# Designing a nanobody against UPF0311 protein RS84_02041

Target, UPF0311 protein RS84_02041: MIEPSLEYVFEIRAEIAPDLHIGRGPEEKLSFTPVTGGTVHGPRLSGTVLSGGGDWAVERFGTAQLEARYLIKAADGAVIDILNRGYFRATPEVWSRMEAGEDVPEDDPGLYFRTAPVFQTDAPQHRWLAESQFVGLARDEDGAVCIRVFLLT

Starting binder, a nanobody numbered sequentially along its chain: QVQLQESGGGLVQPGGSLRLSCAASGFTFSEHNMYWVRQAPEKGLEWVSTIDAEGGETYYADSVKGRFTVSRDNAKNTLYLQMNSLKPEDAAQYYCAKPTEFSFYSRNVYRGQGTQVTVSS

Structure prediction before any mutation:
């Protein structure tokens, strides 16, 4: 049987503005975080993140379910759509550290921030994005959400 | 506008005690979790303690567990930190903190000017 294997392909740095709290009660919190720009850099893709998309977050049971949608413009000018769903959660102590403004390392065992991006493009040189499964390792970084994207080979 | 004012810092010998206070205004204090943080020279911000809005749940950094006690008085809009058995490594500027309500990622907090705790030999 085959074993799962991952190849690092690029990092997205999605610059964000403060989120808009939509909120529906104490058991469910809905927010939207605008994407304002950013960069893409890596061995298999370079480019920019276009403004105009965002990330809808629904927090239930201590876990935020994330659904980000935005566009990437590759260095060659092709436009790539991304739908990036994921999960963010932290233990009460890690959450306290983050809410109090402490920098928490991305590898803290009490922190989970992982995604599964899906891409669409008709550009032939980027078609591999629309034909493969990916995982993302996400972190917060100084006004941005950074996602290291890995191809499941 | 959110205002937080810390007080009660000072100079103390190792093993001594201090009680910090934080006067809060500009928001409904009783509806928010509150935090103590500290910053030593050339170091980043370090979380010290959390107390939930009702005062029923408290959390502490491992470095202060058993020595520090956080409490609150919602009628007086005041947060407290009782610090016992102080050590030289506790020397820092202490702040009370409230996160902004608009960021899921919690990188921004309101805090006051802080109060200095010095532990001298």

All structures and binding outcomes here are computed, not measured.

## Step 1: F102H/V109H

Problem: Binder F102 grazes target D19, and binder V109 rests on target A100. A colleague expects F102H/V109H to bind more poorly than the parent, here the starting design. Do the predictions agree?

Solution: No, predicted binding is comparable, and the parent stays. H102 only skims target D19, R24 and K29, while H109 hydrogen-bonds to the backbone of target E99. New hydrogen bonding may offset lost packing, though the two replacements cannot be judged separately.

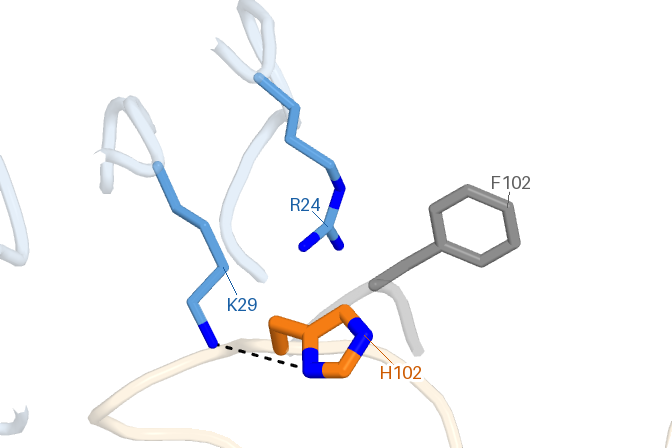
F102H near target R24 and K29 (blue), with the old side chain (gray) overlaid on the pose of the new one (orange). Only one of the repeated predictions is pictured each time, with dashes for its possible hydrogen bonds; the text counts only contacts that most of the models share.

## Step 2: V109Y

Problem: Binder V109, in CDR3, lies against target A100. True or false: V109Y would favor binding.

Solution: False; it is predicted to disfavor binding, and valine stays. Tyrosine still meets A100, but binder Y35 no longer does. The ring may fit this helical surface less well than compact valine.

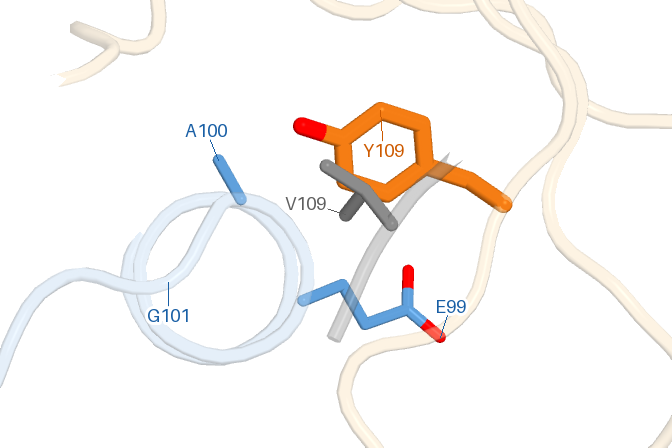
V109Y beside target E99, A100 and G101.

## Step 3: T50H

Problem: Binder T50, in CDR2, hydrogen-bonds to target S96. Would T50H hurt binding?

Solution: No, it is predicted to help, and this variant becomes the parent. Histidine packs against S96 in place of the hydrogen bond, and binder F104 gains contact with target A57. The ring may cover the helix better, although some neighboring packing is lost.

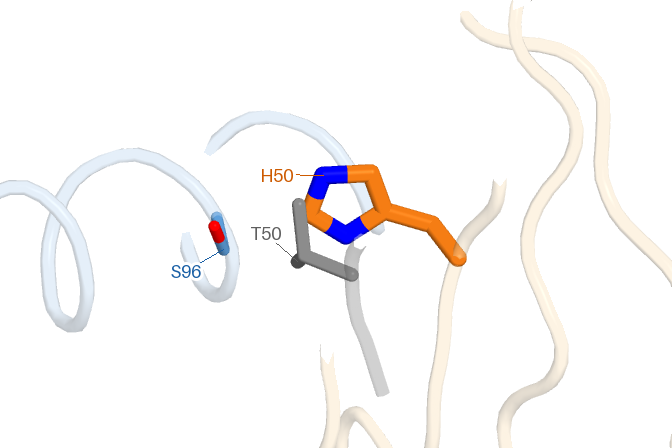
T50H beside target S96.

## Step 4: F104N

Problem: Binder F104, in CDR3, sits among target A57, E59, A64, F88 and W95. Does F104N help or hurt?

Solution: Neither, by prediction, so the parent is unchanged. Asparagine hydrogen-bonds to target S31 and has a backbone hydrogen bond with target D19. These polar contacts may compensate for leaving a mostly hydrophobic pocket.

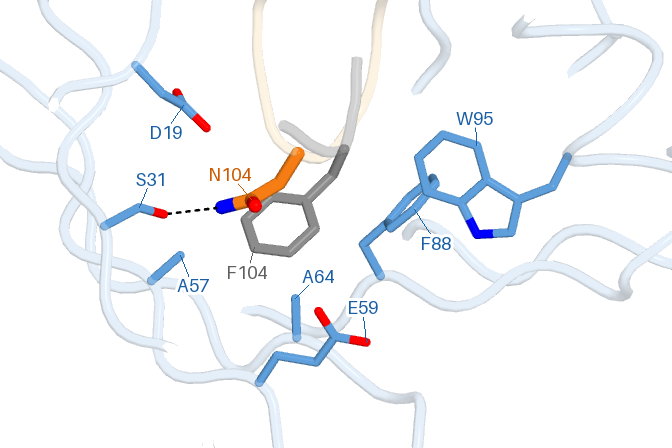
F104N with target D19, S31, A64, F88 and W95.

## Step 5: Y35K

Problem: Binder Y35, in CDR1, hydrogen-bonds to target E99 and lies against E99 and A100. Is it true, as a colleague thinks, that Y35K binds more poorly than the parent?

Solution: Yes, the prediction agrees, and tyrosine stays. Lysine forms a salt bridge with target E99 and a hydrogen bond to target S96, but binder positions 35, 47 and 109 all lose target A100. The charge pair apparently cannot repay that packing.

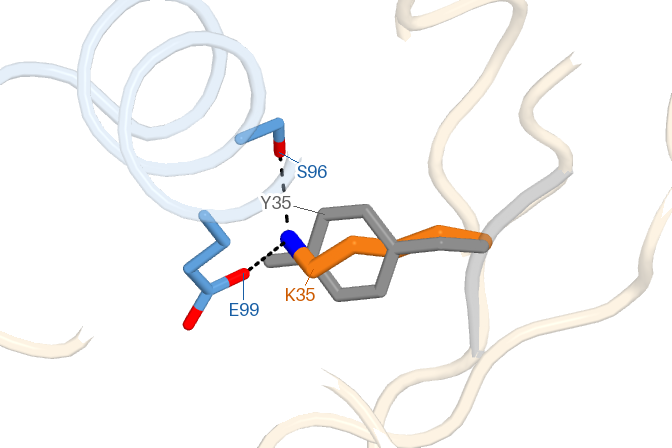
Y35K near target S96 and E99, with the old binder overlaid on the new pose.

## Step 6: P99I/F102W

Problem: In the binder's CDR3, P99 grazes target E99 and F102 grazes target D19. True or false: P99I/F102W would favor binding.

Solution: False; modelled binding weakens, and the pair is dropped. I99 packs against target E99 and W102 against target H21 and K29, yet binder Y35 and V109 lose target A100. That loss may outweigh the gains, but neither replacement can be blamed alone.

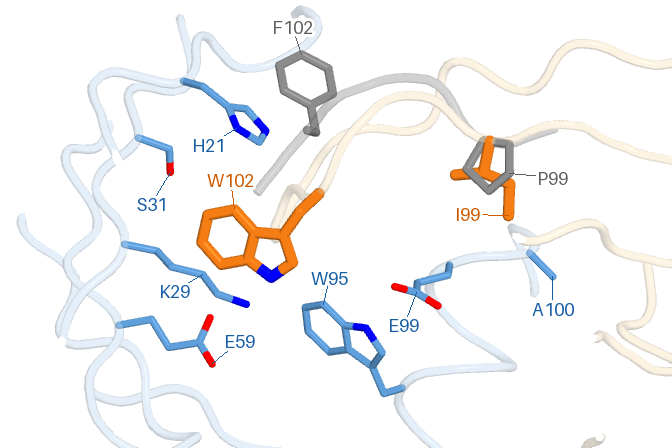
P99I/F102W near target H21, K29, E99 and A100, with the old binder overlaid on the new pose.

## Step 7: F104L

Problem: Binder F104 contacts target A57, E59, A64, F88 and W95. Would F104L hurt binding?

Solution: No, it is expected to help, and leucine is carried forward. It keeps target A64 and F88 and has a backbone hydrogen bond with target D19, while binder Y105 now reaches F88. A smaller hydrophobic side chain may let both binder residues settle in.

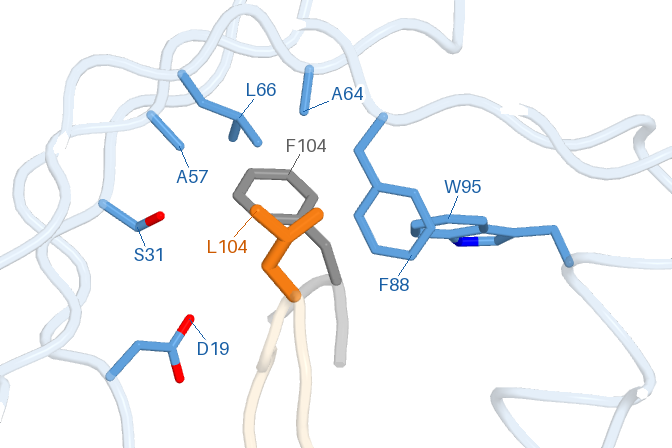
F104L among target D19, A64, F88 and W95.

## Step 8: P99Y

Problem: Binder P99 makes only glancing contact with target E99. Does P99Y help or hurt?

Solution: It hurts predicted binding greatly, and the parent stays. No reliable pose emerges, so contacts cannot explain the loss.

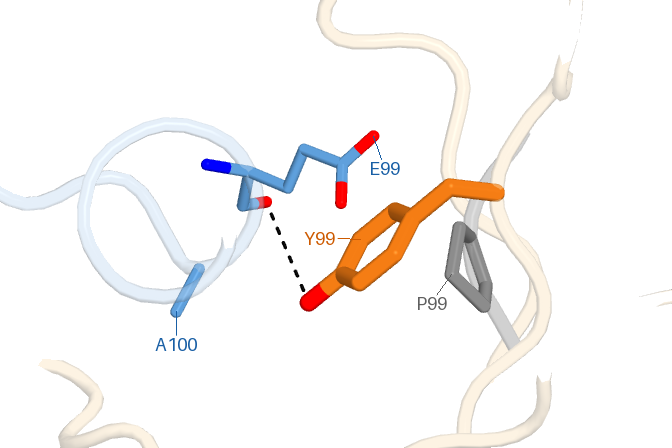
P99Y with target E99 and A100.

## Step 9: P99R/F102E

Problem: Binder P99 skims target E99, and binder F102 now rests on target S31. A colleague suspects that P99R/F102E weakens binding. What is your opinion?

Solution: It is predicted to bind more strongly, and both replacements enter the parent. R99 lies along target E99 and hydrogen-bonds to its backbone, binder E102 just reaches target K29, and binder E101 gains contact with target P18. Both new charges sit near opposite ones, which may help, but their contributions are not separated here.

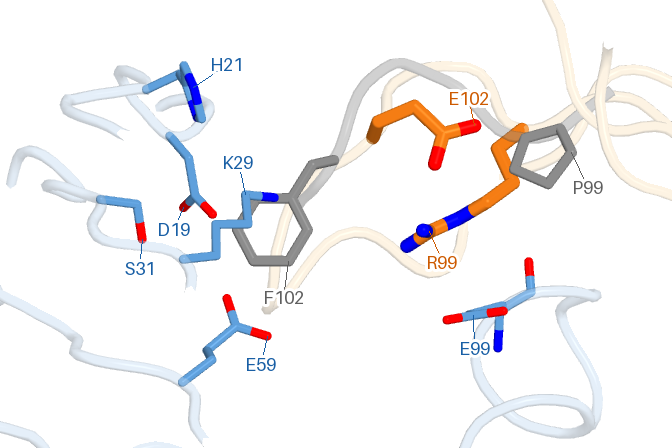
P99R/F102E with target K29, S31 and E99.

## Step 10: E54D

Problem: Binder E54, in CDR2, has no lasting target contact. True or false: E54D would favor binding.

Solution: False; predicted binding is essentially unaffected, and E54 stays. Aspartate also makes no stable contact, so shortening this side chain probably matters little.

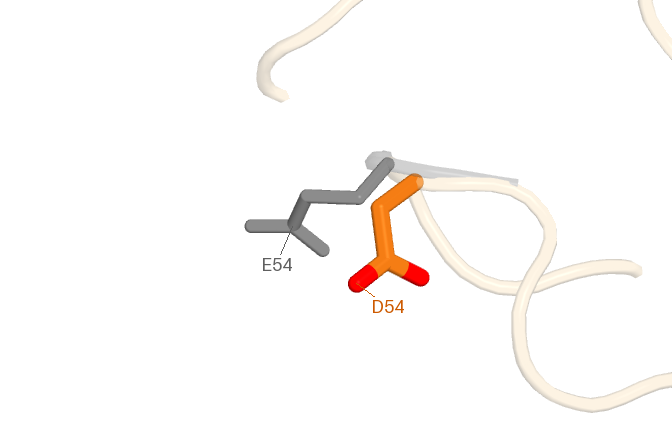
E54D, with no target residue near enough to draw.

## Step 11: V109L

Problem: Binder V109 rests on target A100. Would V109L hurt binding?

Solution: Yes, it is predicted to hurt badly, and valine stays. Leucine touches target E99 and A100, but binder Y35 loses A100, and binder R99 swaps its bond to the E99 backbone for a salt bridge. The longer side chain may disturb how its neighbors sit on the helix.

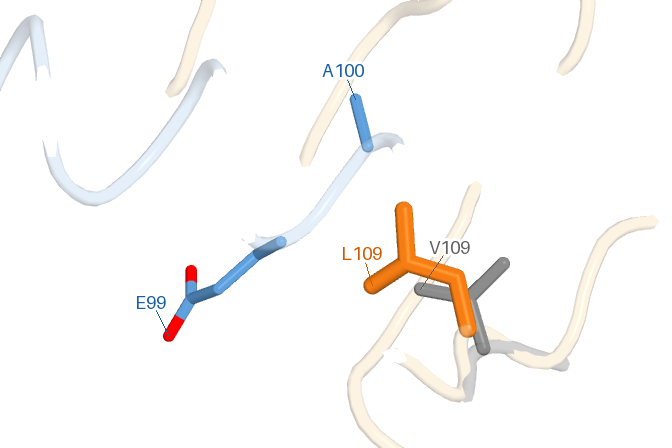
V109L near target E99 and A100, with the old binder overlaid on the new pose.

## Step 12: S103L

Problem: Binder S103, in CDR3, lies against target D19. Does S103L help or hurt?

Solution: It hurts, with a large predicted loss, so serine stays. Leucine covers target P18 and D19, while binder E101 loses P18 and binder R99 loses its bond to the backbone of target E99. A bulky nonpolar group probably suits this acidic loop poorly.

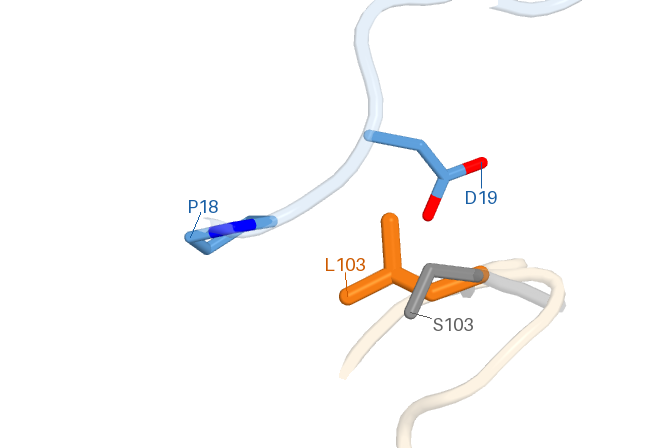
S103L beside target P18 and D19.

## Step 13: L104F

Problem: Binder L104 nestles against target A64, F88 and W95. A colleague thinks L104F binds more poorly than the parent. Is that so?

Solution: Yes, computed binding is weaker, and leucine stays. Phenylalanine touches the same residues, but binder S103 loses its packing with target D19, and binder W47 with target E93. Accommodating the ring may shift the binder.

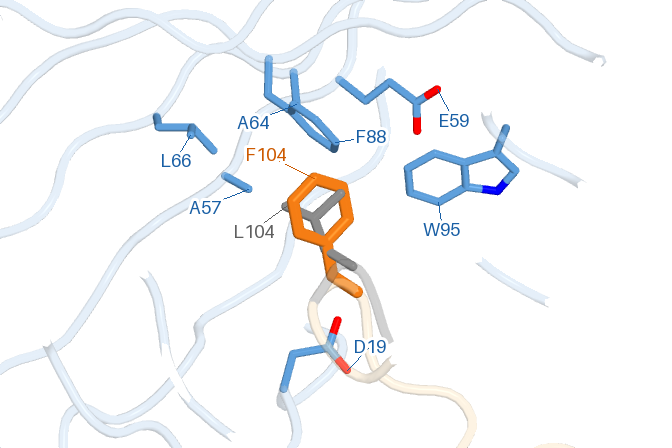
L104F among target D19, A64, F88 and W95.

## Step 14: E102G/L104F

Problem: Binder E102 grazes target K29, and binder L104 contacts target A64, F88 and W95. True or false: E102G/L104F would favor binding.

Solution: False; predicted binding falls sharply, and neither is kept. F104 additionally reaches target A57 and L66, but binder Y105 loses target F88. The loss exceeds that of L104F alone, suggesting that glycine adds a cost, perhaps by loosening the loop or removing a useful charge.

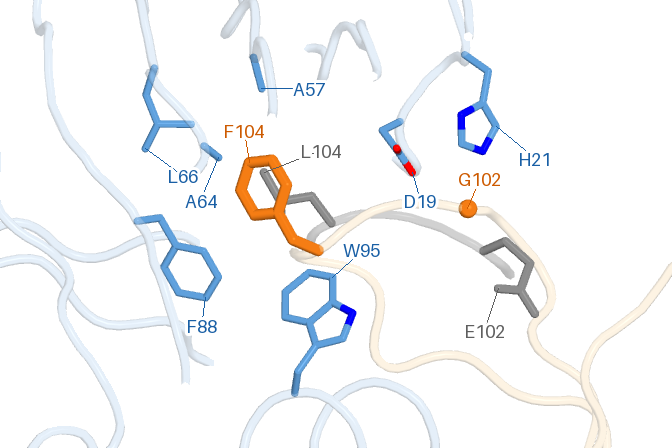
E102G/L104F with target D19, A57, A64, L66, F88 and W95.

## Step 15: E101D

Problem: Binder E101, in CDR3, leans on target P18. Would E101D hurt binding?

Solution: No, it is predicted to help, and it joins the parent. Aspartate scarcely reaches P18, but binder S103 gains hydrogen bonds to the backbone and side chain of target D19. The shorter acid may let the loop seat better while keeping its charge.

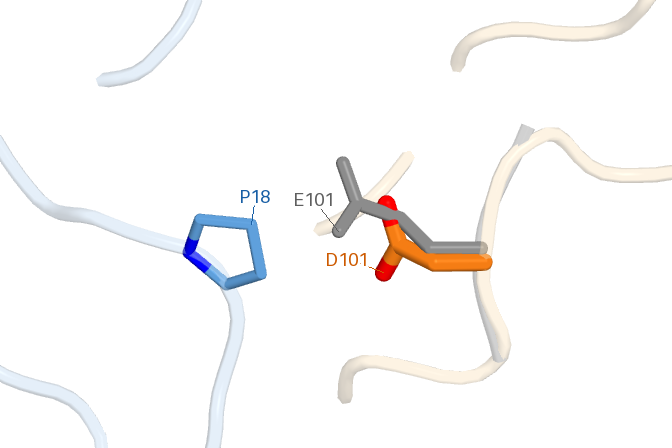
E101D beside target P18.

## Step 16: V109L

Problem: Binder V109 still rests on target A100. In the parent carrying D101, does V109L help or hurt?

Solution: It again hurts predicted binding greatly and is dropped. Leucine contacts target E99 instead of A100, and binder Y35 and W47 lose A100 too. The repeat suggests a poor local fit.

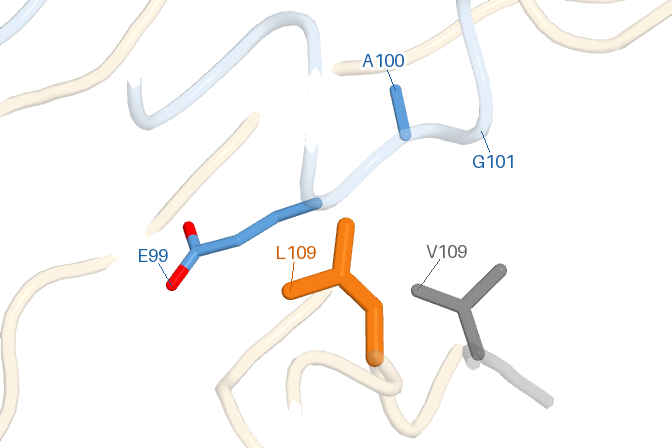
V109L beside target E99, A100 and G101.

## Step 17: R99Q

Problem: Binder R99 lies along target E99. Is it true, as a colleague believes, that R99Q weakens binding?

Solution: Yes, the predicted loss is large, and arginine stays. Glutamine still contacts E99, but binder S103 loses its bond to the backbone of target D19. Arginine's positive charge or longer reach probably supplies something that packing alone does not.

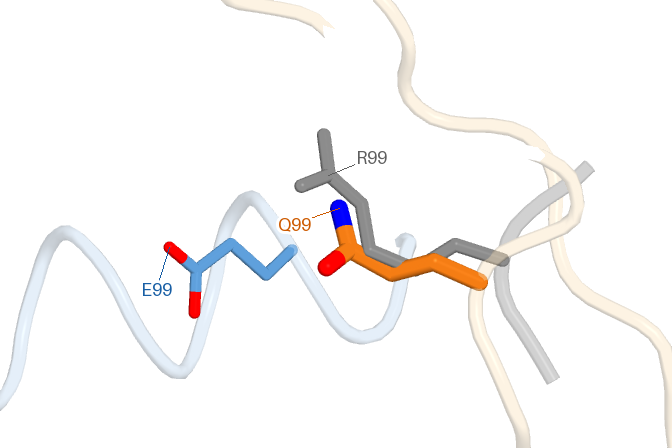
R99Q beside target E99.

## Step 18: L104F

Problem: Binder L104 contacts target A64, F88 and W95 and has a backbone hydrogen bond with target D19. True or false: in the parent carrying D101, L104F would favor binding.

Solution: False; modelled binding is weaker, and leucine stays. Phenylalanine keeps those contacts and adds target L66, but binder Y105 loses target F88. Again, the ring seems to fit at its neighbors' expense.

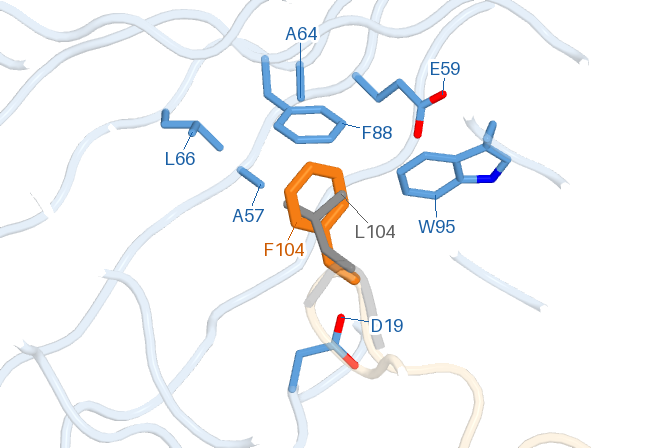
L104F among target D19, A64, L66, F88 and W95.

## The resulting design

The best design carries T50H/P99R/E101D/F102E/F104L. It is predicted to bind far better than the start, with a confidently modelled interface.

Final sequence: QVQLQESGGGLVQPGGSLRLSCAASGFTFSEHNMYWVRQAPEKGLEWVSHIDAEGGETYYADSVKGRFTVSRDNAKNTLYLQMNSLKPEDAAQYYCAKRTDESLYSRNVYRGQGTQVTVSS

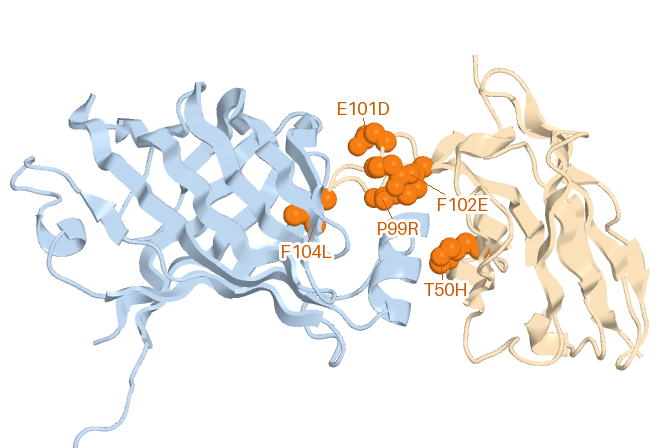
The final complex, with the target pale blue, the binder pale orange and side chains that differ from the start as orange spheres.

## What this target wants from a binder

Along the target helix bearing S96, E99 and A100, the predictions favor rings at binder Y35, W47 and H50, a long positive side chain at R99, and compact valine at 109. Around target A64, F88 and W95, they prefer binder L104 to phenylalanine. Beside it, binder Y105 lies against target I16, T33, F88, F113 and V145 and hydrogen-bonds to target D55, while binder R107 pairs with target D140. Binder W47, Y105 and R107 are never replaced, so their roles rest on modelled contacts alone.

Near target P18 and D19, the predictions favor short polar side chains at binder D101 and S103. Binder E102, next to target K29, also appears suitable, though its benefit is never tested alone.

In the binder, the predictions disfavor lysine at 35, tyrosine or glutamine at 99, leucine at 103, and leucine or tyrosine at 109. Extra contacts at one position often cost contacts elsewhere, so judge each replacement together with its neighbors.